# Minibinder variants against a cyclophilin TM1367-like domain

The target was a cyclophilin TM1367-like domain-containing protein.

Target sequence: MEKRIRIRSGSTAVNAVLCDSATAAAVWAALPVEASASTWGDEIYFPVPVVQPLDDSAAEVVQVGDIGYWPSGKAFCIFFGPTPVSRGEEIRPASAVNIIGRVLDDARILKSVRDGDEVTIEPVP

Starting binder sequence: QVPLDLREELDPGWIIRLAFKAARRERSSDETADAIRAMLEELDRRGGPVRIADVDEAAGRLSPALRRAFRRLALDHLERRRQ

All structures and binding outcomes described here were predicted by computation, and none was measured.

## Binder helix 1

In trial 1, judged against the parent sequence (initially the starting binder), W14->T conferred greatly diminished predicted binding. In helix 1, binder W14 had rested against target W70, S72 and G73 and hydrogen-bonded to the S72 backbone. With threonine, no reliable complex emerged, probably because so small a side chain could not replace the broad indole ring.

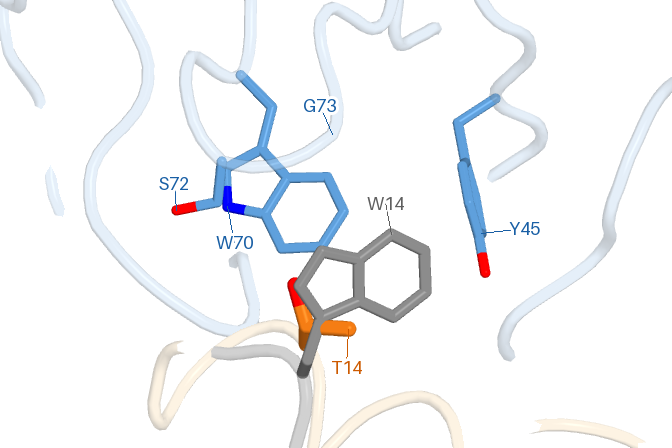
Binder W14->T near target W70, S72 and G73, with the old side chain gray, the new one orange and target residues blue. In every panel, a dashed line is a polar contact in that particular model; a bond that most other predictions lack is treated as absent in the text.

The R17->E mutant of trial 2 looked like a large step backward in predicted binding. Binder R17, also in helix 1, had lain against target W40, Y45, W70 and A94 and formed a salt bridge with E43. The mutant could not be placed with confidence, plausibly because it brought a negative charge toward that target glutamate.

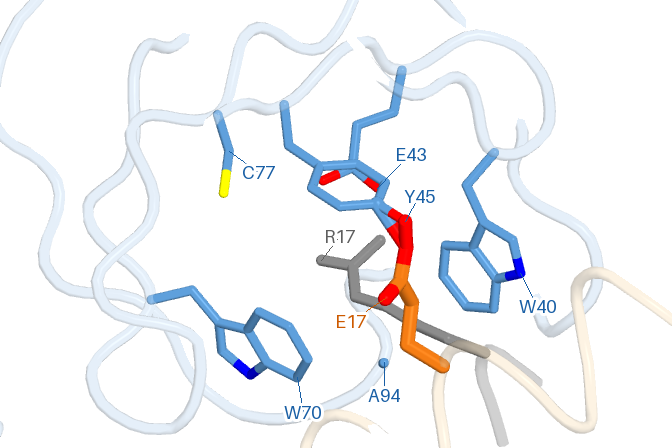
Binder R17->E with target W40, E43, Y45 and W70.

Trial 3 set the F20->V variant against the parent sequence, and the variant was predicted to bind far more weakly. The ring of binder F20 had extended from helix 1 onto target loop residues P84 and V85. Valine gave no dependable binding arrangement, suggesting that hydrophobicity without the ring's reach was insufficient.

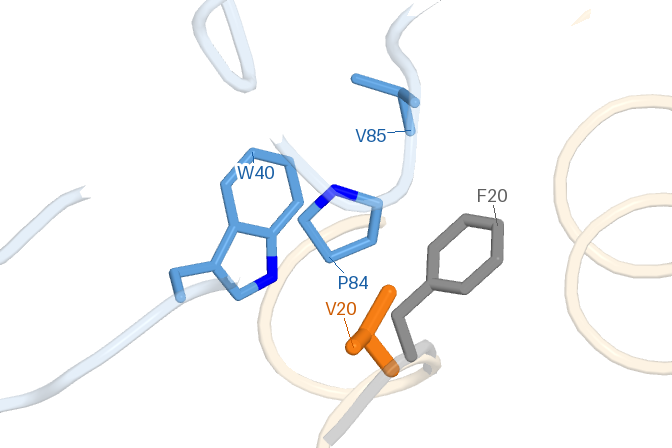
Binder F20->V with target W40, P84 and V85.

For W14->L versus the parent sequence in trial 4, the predicted advantage lay heavily with the parent. No convincing complex formed once the indole was removed from target W70, S72 and G73. Since leucine fared like threonine, the site appeared to favor tryptophan's flat surface, its hydrogen-bond donor, or both.

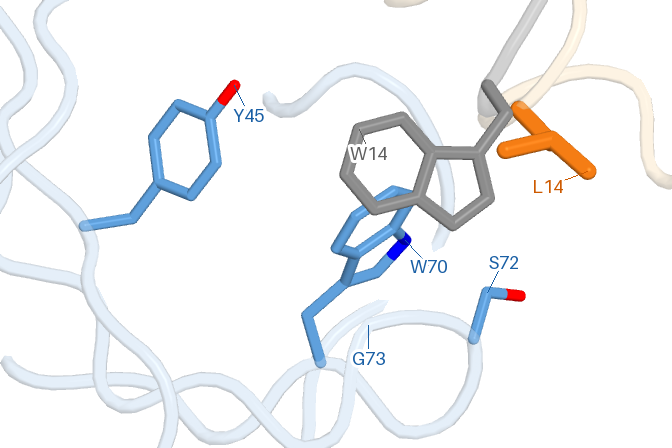
Binder W14->L with target W70, S72 and G73.

## Positions around target A94

When L40->K was introduced into binder helix 2 in trial 5, predicted affinity rose. Leucine had made no persistent contact with the target, whereas lysine lay against target V85. Lysine can pack through its methylene groups while leaving its charge in water, which may have suited this position better than leucine. The variant became the parent sequence.

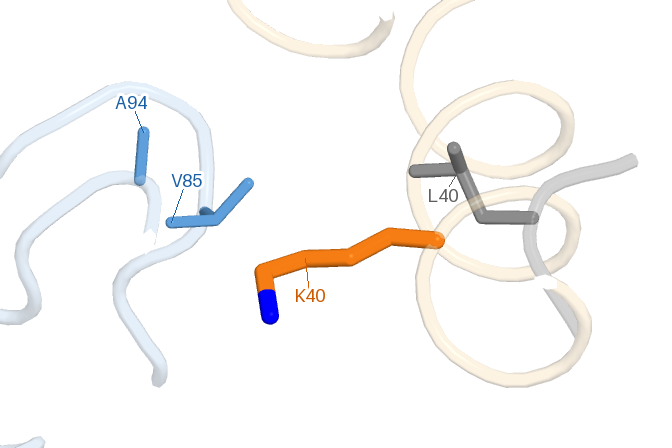
Binder L40->K with target V85 and A94.

Against the target, the G13->I form of trial 6 was predicted to perform far worse than the parent sequence. Binder G13, in helix 1, had only grazed target W70, A94 and S95. Isoleucine left the binder without a reliable placement, suggesting that the absence of a side chain had let the helix approach closely.

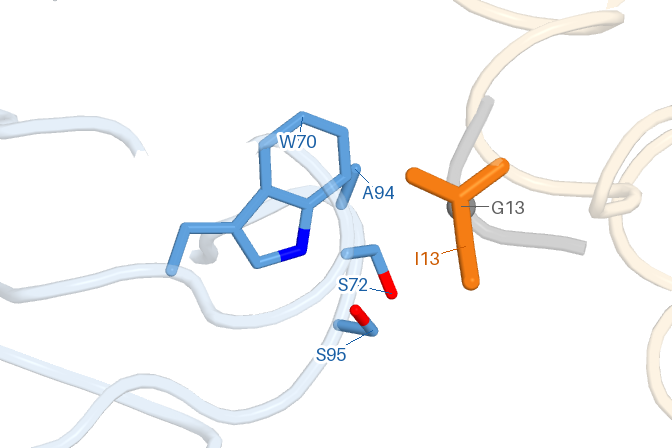
Binder G13->I with target W70, A94 and S95.

Judged against the parent sequence, G13->W in trial 7 conferred much weaker predicted binding. Tryptophan did pack against target W70, A94 and S95. Binder K21 also gained a hydrogen bond to the target T39 backbone, and binder K21 and R25 formed salt bridges with target D115. However, binder D11 lost its hydrogen bond to target S72, and binder W14 and I16 lost their packing against target S72 and W40, respectively. Bulk at position 13 probably disturbed the seating of the helix.

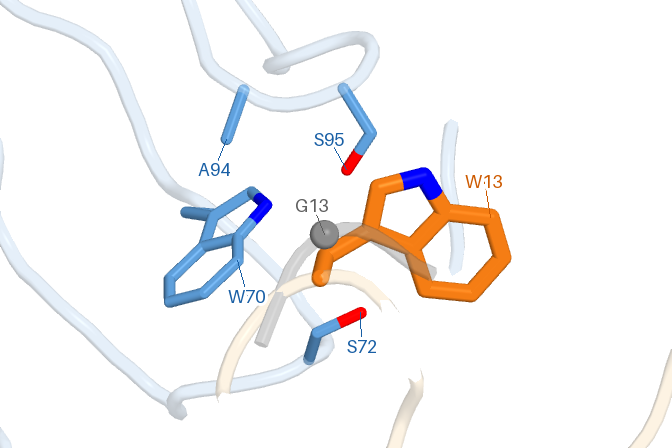
Binder G13->W with target W70, S72, A94 and S95.

The K40->M mutant of trial 8 looked essentially neutral in predicted binding, and lysine was retained. Methionine gave up the contact with target V85, while binder I16 gained packing against target V85 and A94. This may have compensated, but neither lysine's charge nor its own contact appeared essential to the earlier gain over leucine.

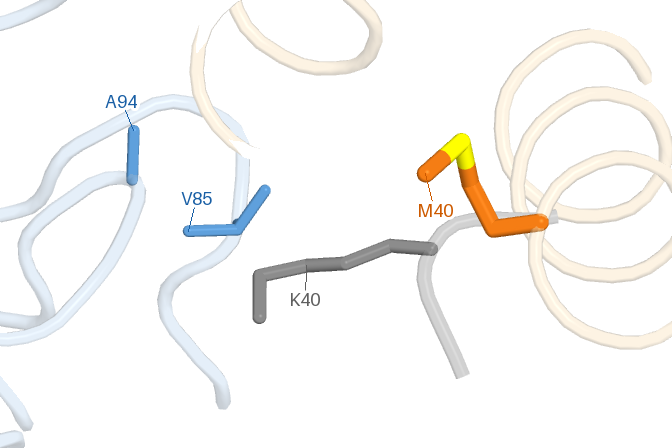
Binder K40->M with target V85 and A94.

## Polar contacts with target E43 and the P84–R87 loop

Trial 9 compared the E41->M variant with the parent sequence, and the variant was predicted to bind more weakly. Binder E41, in helix 2, had formed a salt bridge with target R87. The variant docked differently, with methionine against target Y45, F46, P47 and G73. The charge pair may therefore have helped to hold the original orientation.

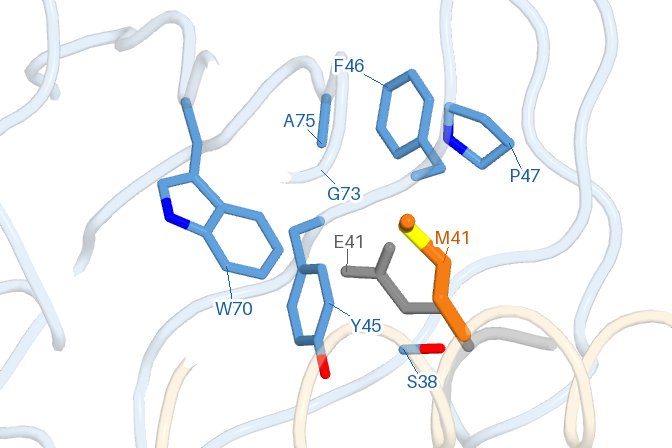
Binder E41->M with target Y45, F46, P47 and G73, with the old binder superimposed on the new pose.

For R37->Y versus the parent sequence in trial 10, the parent held a large predicted advantage. From helix 2, binder R37 had hydrogen-bonded to the backbone of target P84. Tyrosine instead leaned on target V85 and R87, and this packing was apparently a poor substitute for the bond made by the long, flexible arginine.

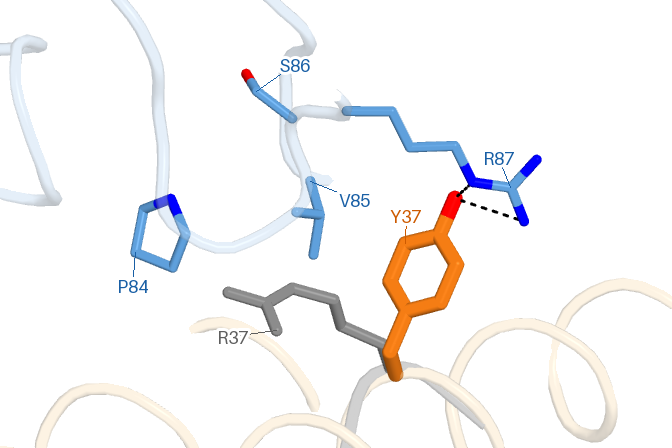
Binder R37->Y with target P84, V85 and R87.

When R37->S was placed in the binder in trial 11, predicted affinity fell. Serine only brushed target P84 and was probably too short to reproduce the hydrogen bond. The penalty was smaller than with tyrosine, whose rigid ring may have carried an additional steric cost.

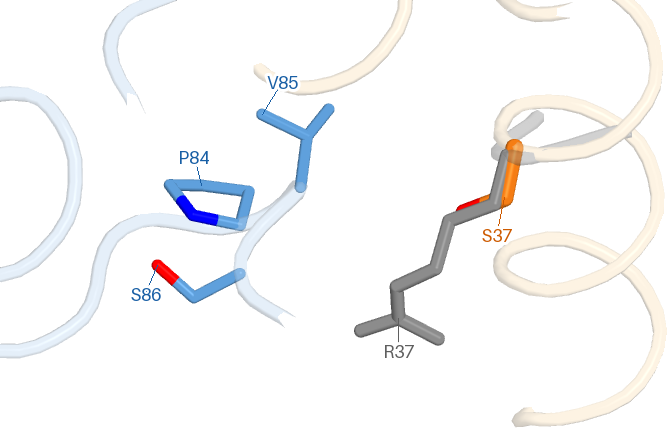
Binder R37->S with target P84, V85 and S86.

Against the target, the R17->M form of trial 12 performed far worse than the parent sequence in the predictions. Methionine preserved the packing against target W40, Y45 and W70, but not the A94 contact or the E43 salt bridge. Binder I16 and F20 also came away from target W40. Together with R17->E, this suggested that the site needed arginine's charged end as well as its long chain.

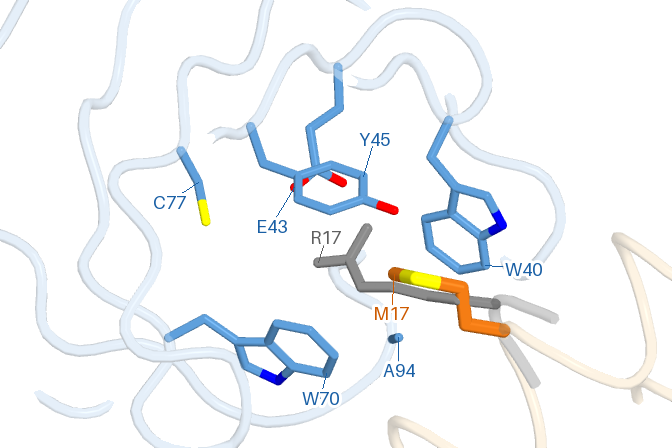
Binder R17->M with target W40, E43, Y45, W70 and A94.

Judged against the parent sequence, R37->E in trial 13 conferred diminished predicted binding. Glutamate rested on target V85, while binder K40 lost its contact there. A carboxylate cannot donate a hydrogen bond to a backbone carbonyl, and loss of the bond to target P84 was a plausible common cost of every replacement at position 37.

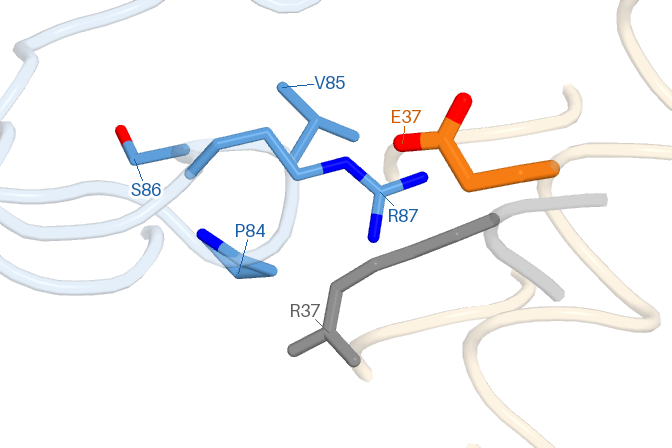
Binder R37->E with target P84, V85 and R87.

## The interface margin and beyond

The R24->Y mutant of trial 14 looked about equal to the parent sequence in predicted binding and was not carried forward. Binder R24, in helix 1, had only skimmed target T39, and tyrosine made no lasting contact. Binder K21 gained a salt bridge with target D115, without evident net benefit.

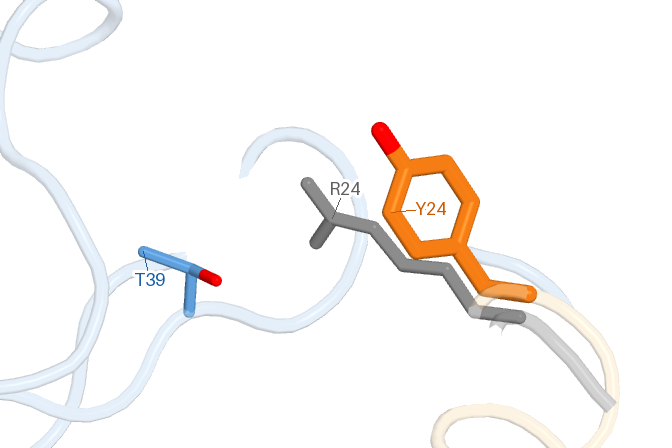
Binder R24->Y with target T39.

Trial 15 set the I15->A variant against the parent sequence, and the variant was predicted to bind more tightly. Neither residue at this helix 1 position consistently touched the target, so the contacts did not explain the gain. Alanine's strong helix preference was one possible contributor. The replacement joined L40->K in the parent sequence.

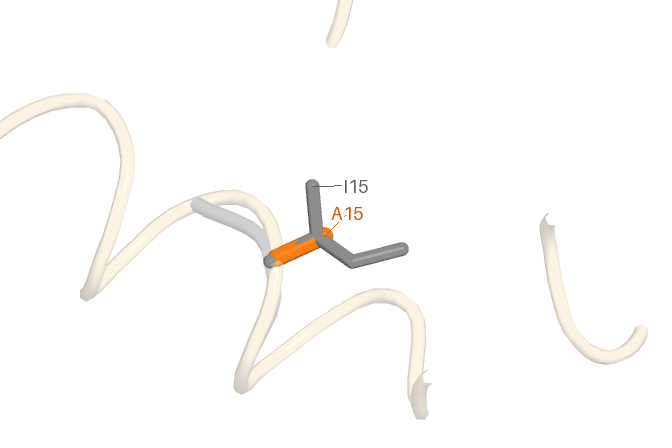
Binder I15->A, with no target residue near enough to be drawn.

For A59->L versus the parent sequence in trial 16, the predicted advantage went to the variant, which was kept. Position 59, in binder helix 3, had no stable target contact before or after. Binder K21, however, gained a hydrogen bond to the target T39 backbone and packing against target W40. Leucine may have acted indirectly, by adjusting how the binder's helices fitted together.

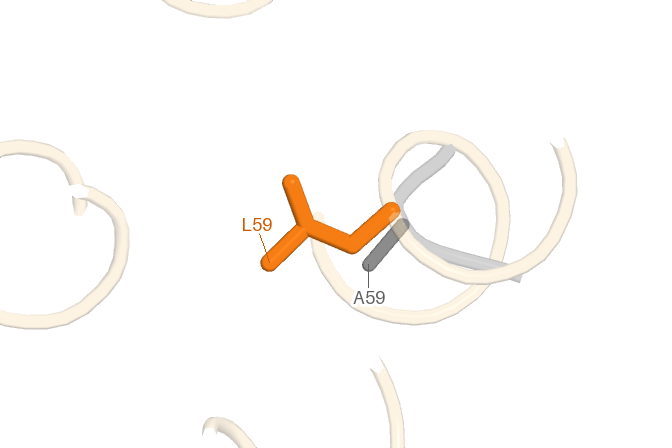
Binder A59->L, with no target residue close enough to be shown.

## The interface as a whole

The best design combined L40->K, I15->A and A59->L. It was predicted to bind far better than the starting binder, and its interface was modelled with confidence.

Final binder sequence: QVPLDLREELDPGWAIRLAFKAARRERSSDETADAIRAMKEELDRRGGPVRIADVDEALGRLSPALRRAFRRLALDHLERRRQ

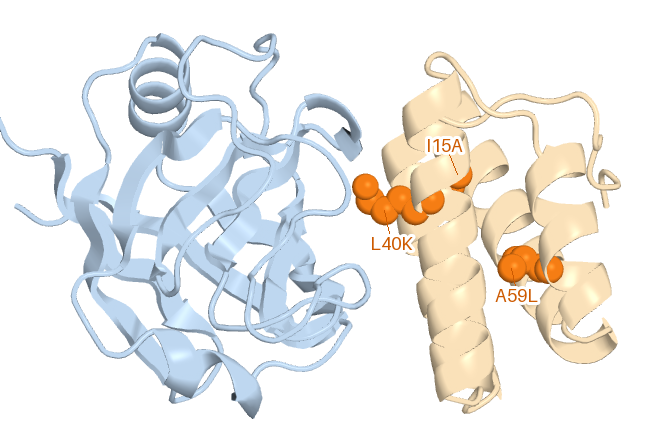
The whole final complex, with the target pale blue, the binder pale orange and side chains that differ from the start as orange spheres.

The predictions favored an interface carried by binder helix 1. Its preferred residues were tryptophan at 14 against target W70, S72 and G73, arginine at 17 among the target's aromatic rings and paired with E43, and phenylalanine at 20 against target W40, P84 and V85. Glycine at 13 appeared to allow a close fit. In the final model, binder D11, I16, K21 and R24 supplied surrounding contacts.

In binder helix 2, the predictions favored arginine at 37 to bond with the target P84 backbone and glutamate at 41 to pair with target R87, while lysine and methionine served about equally at 40. Away from direct contact, they favored alanine at 15 and leucine at 59. They disfavored bulk at 13, smaller nonaromatic side chains at 14 and 20, and loss of the polar interactions at 17, 37 and 41, even when the replacement offered packing of its own.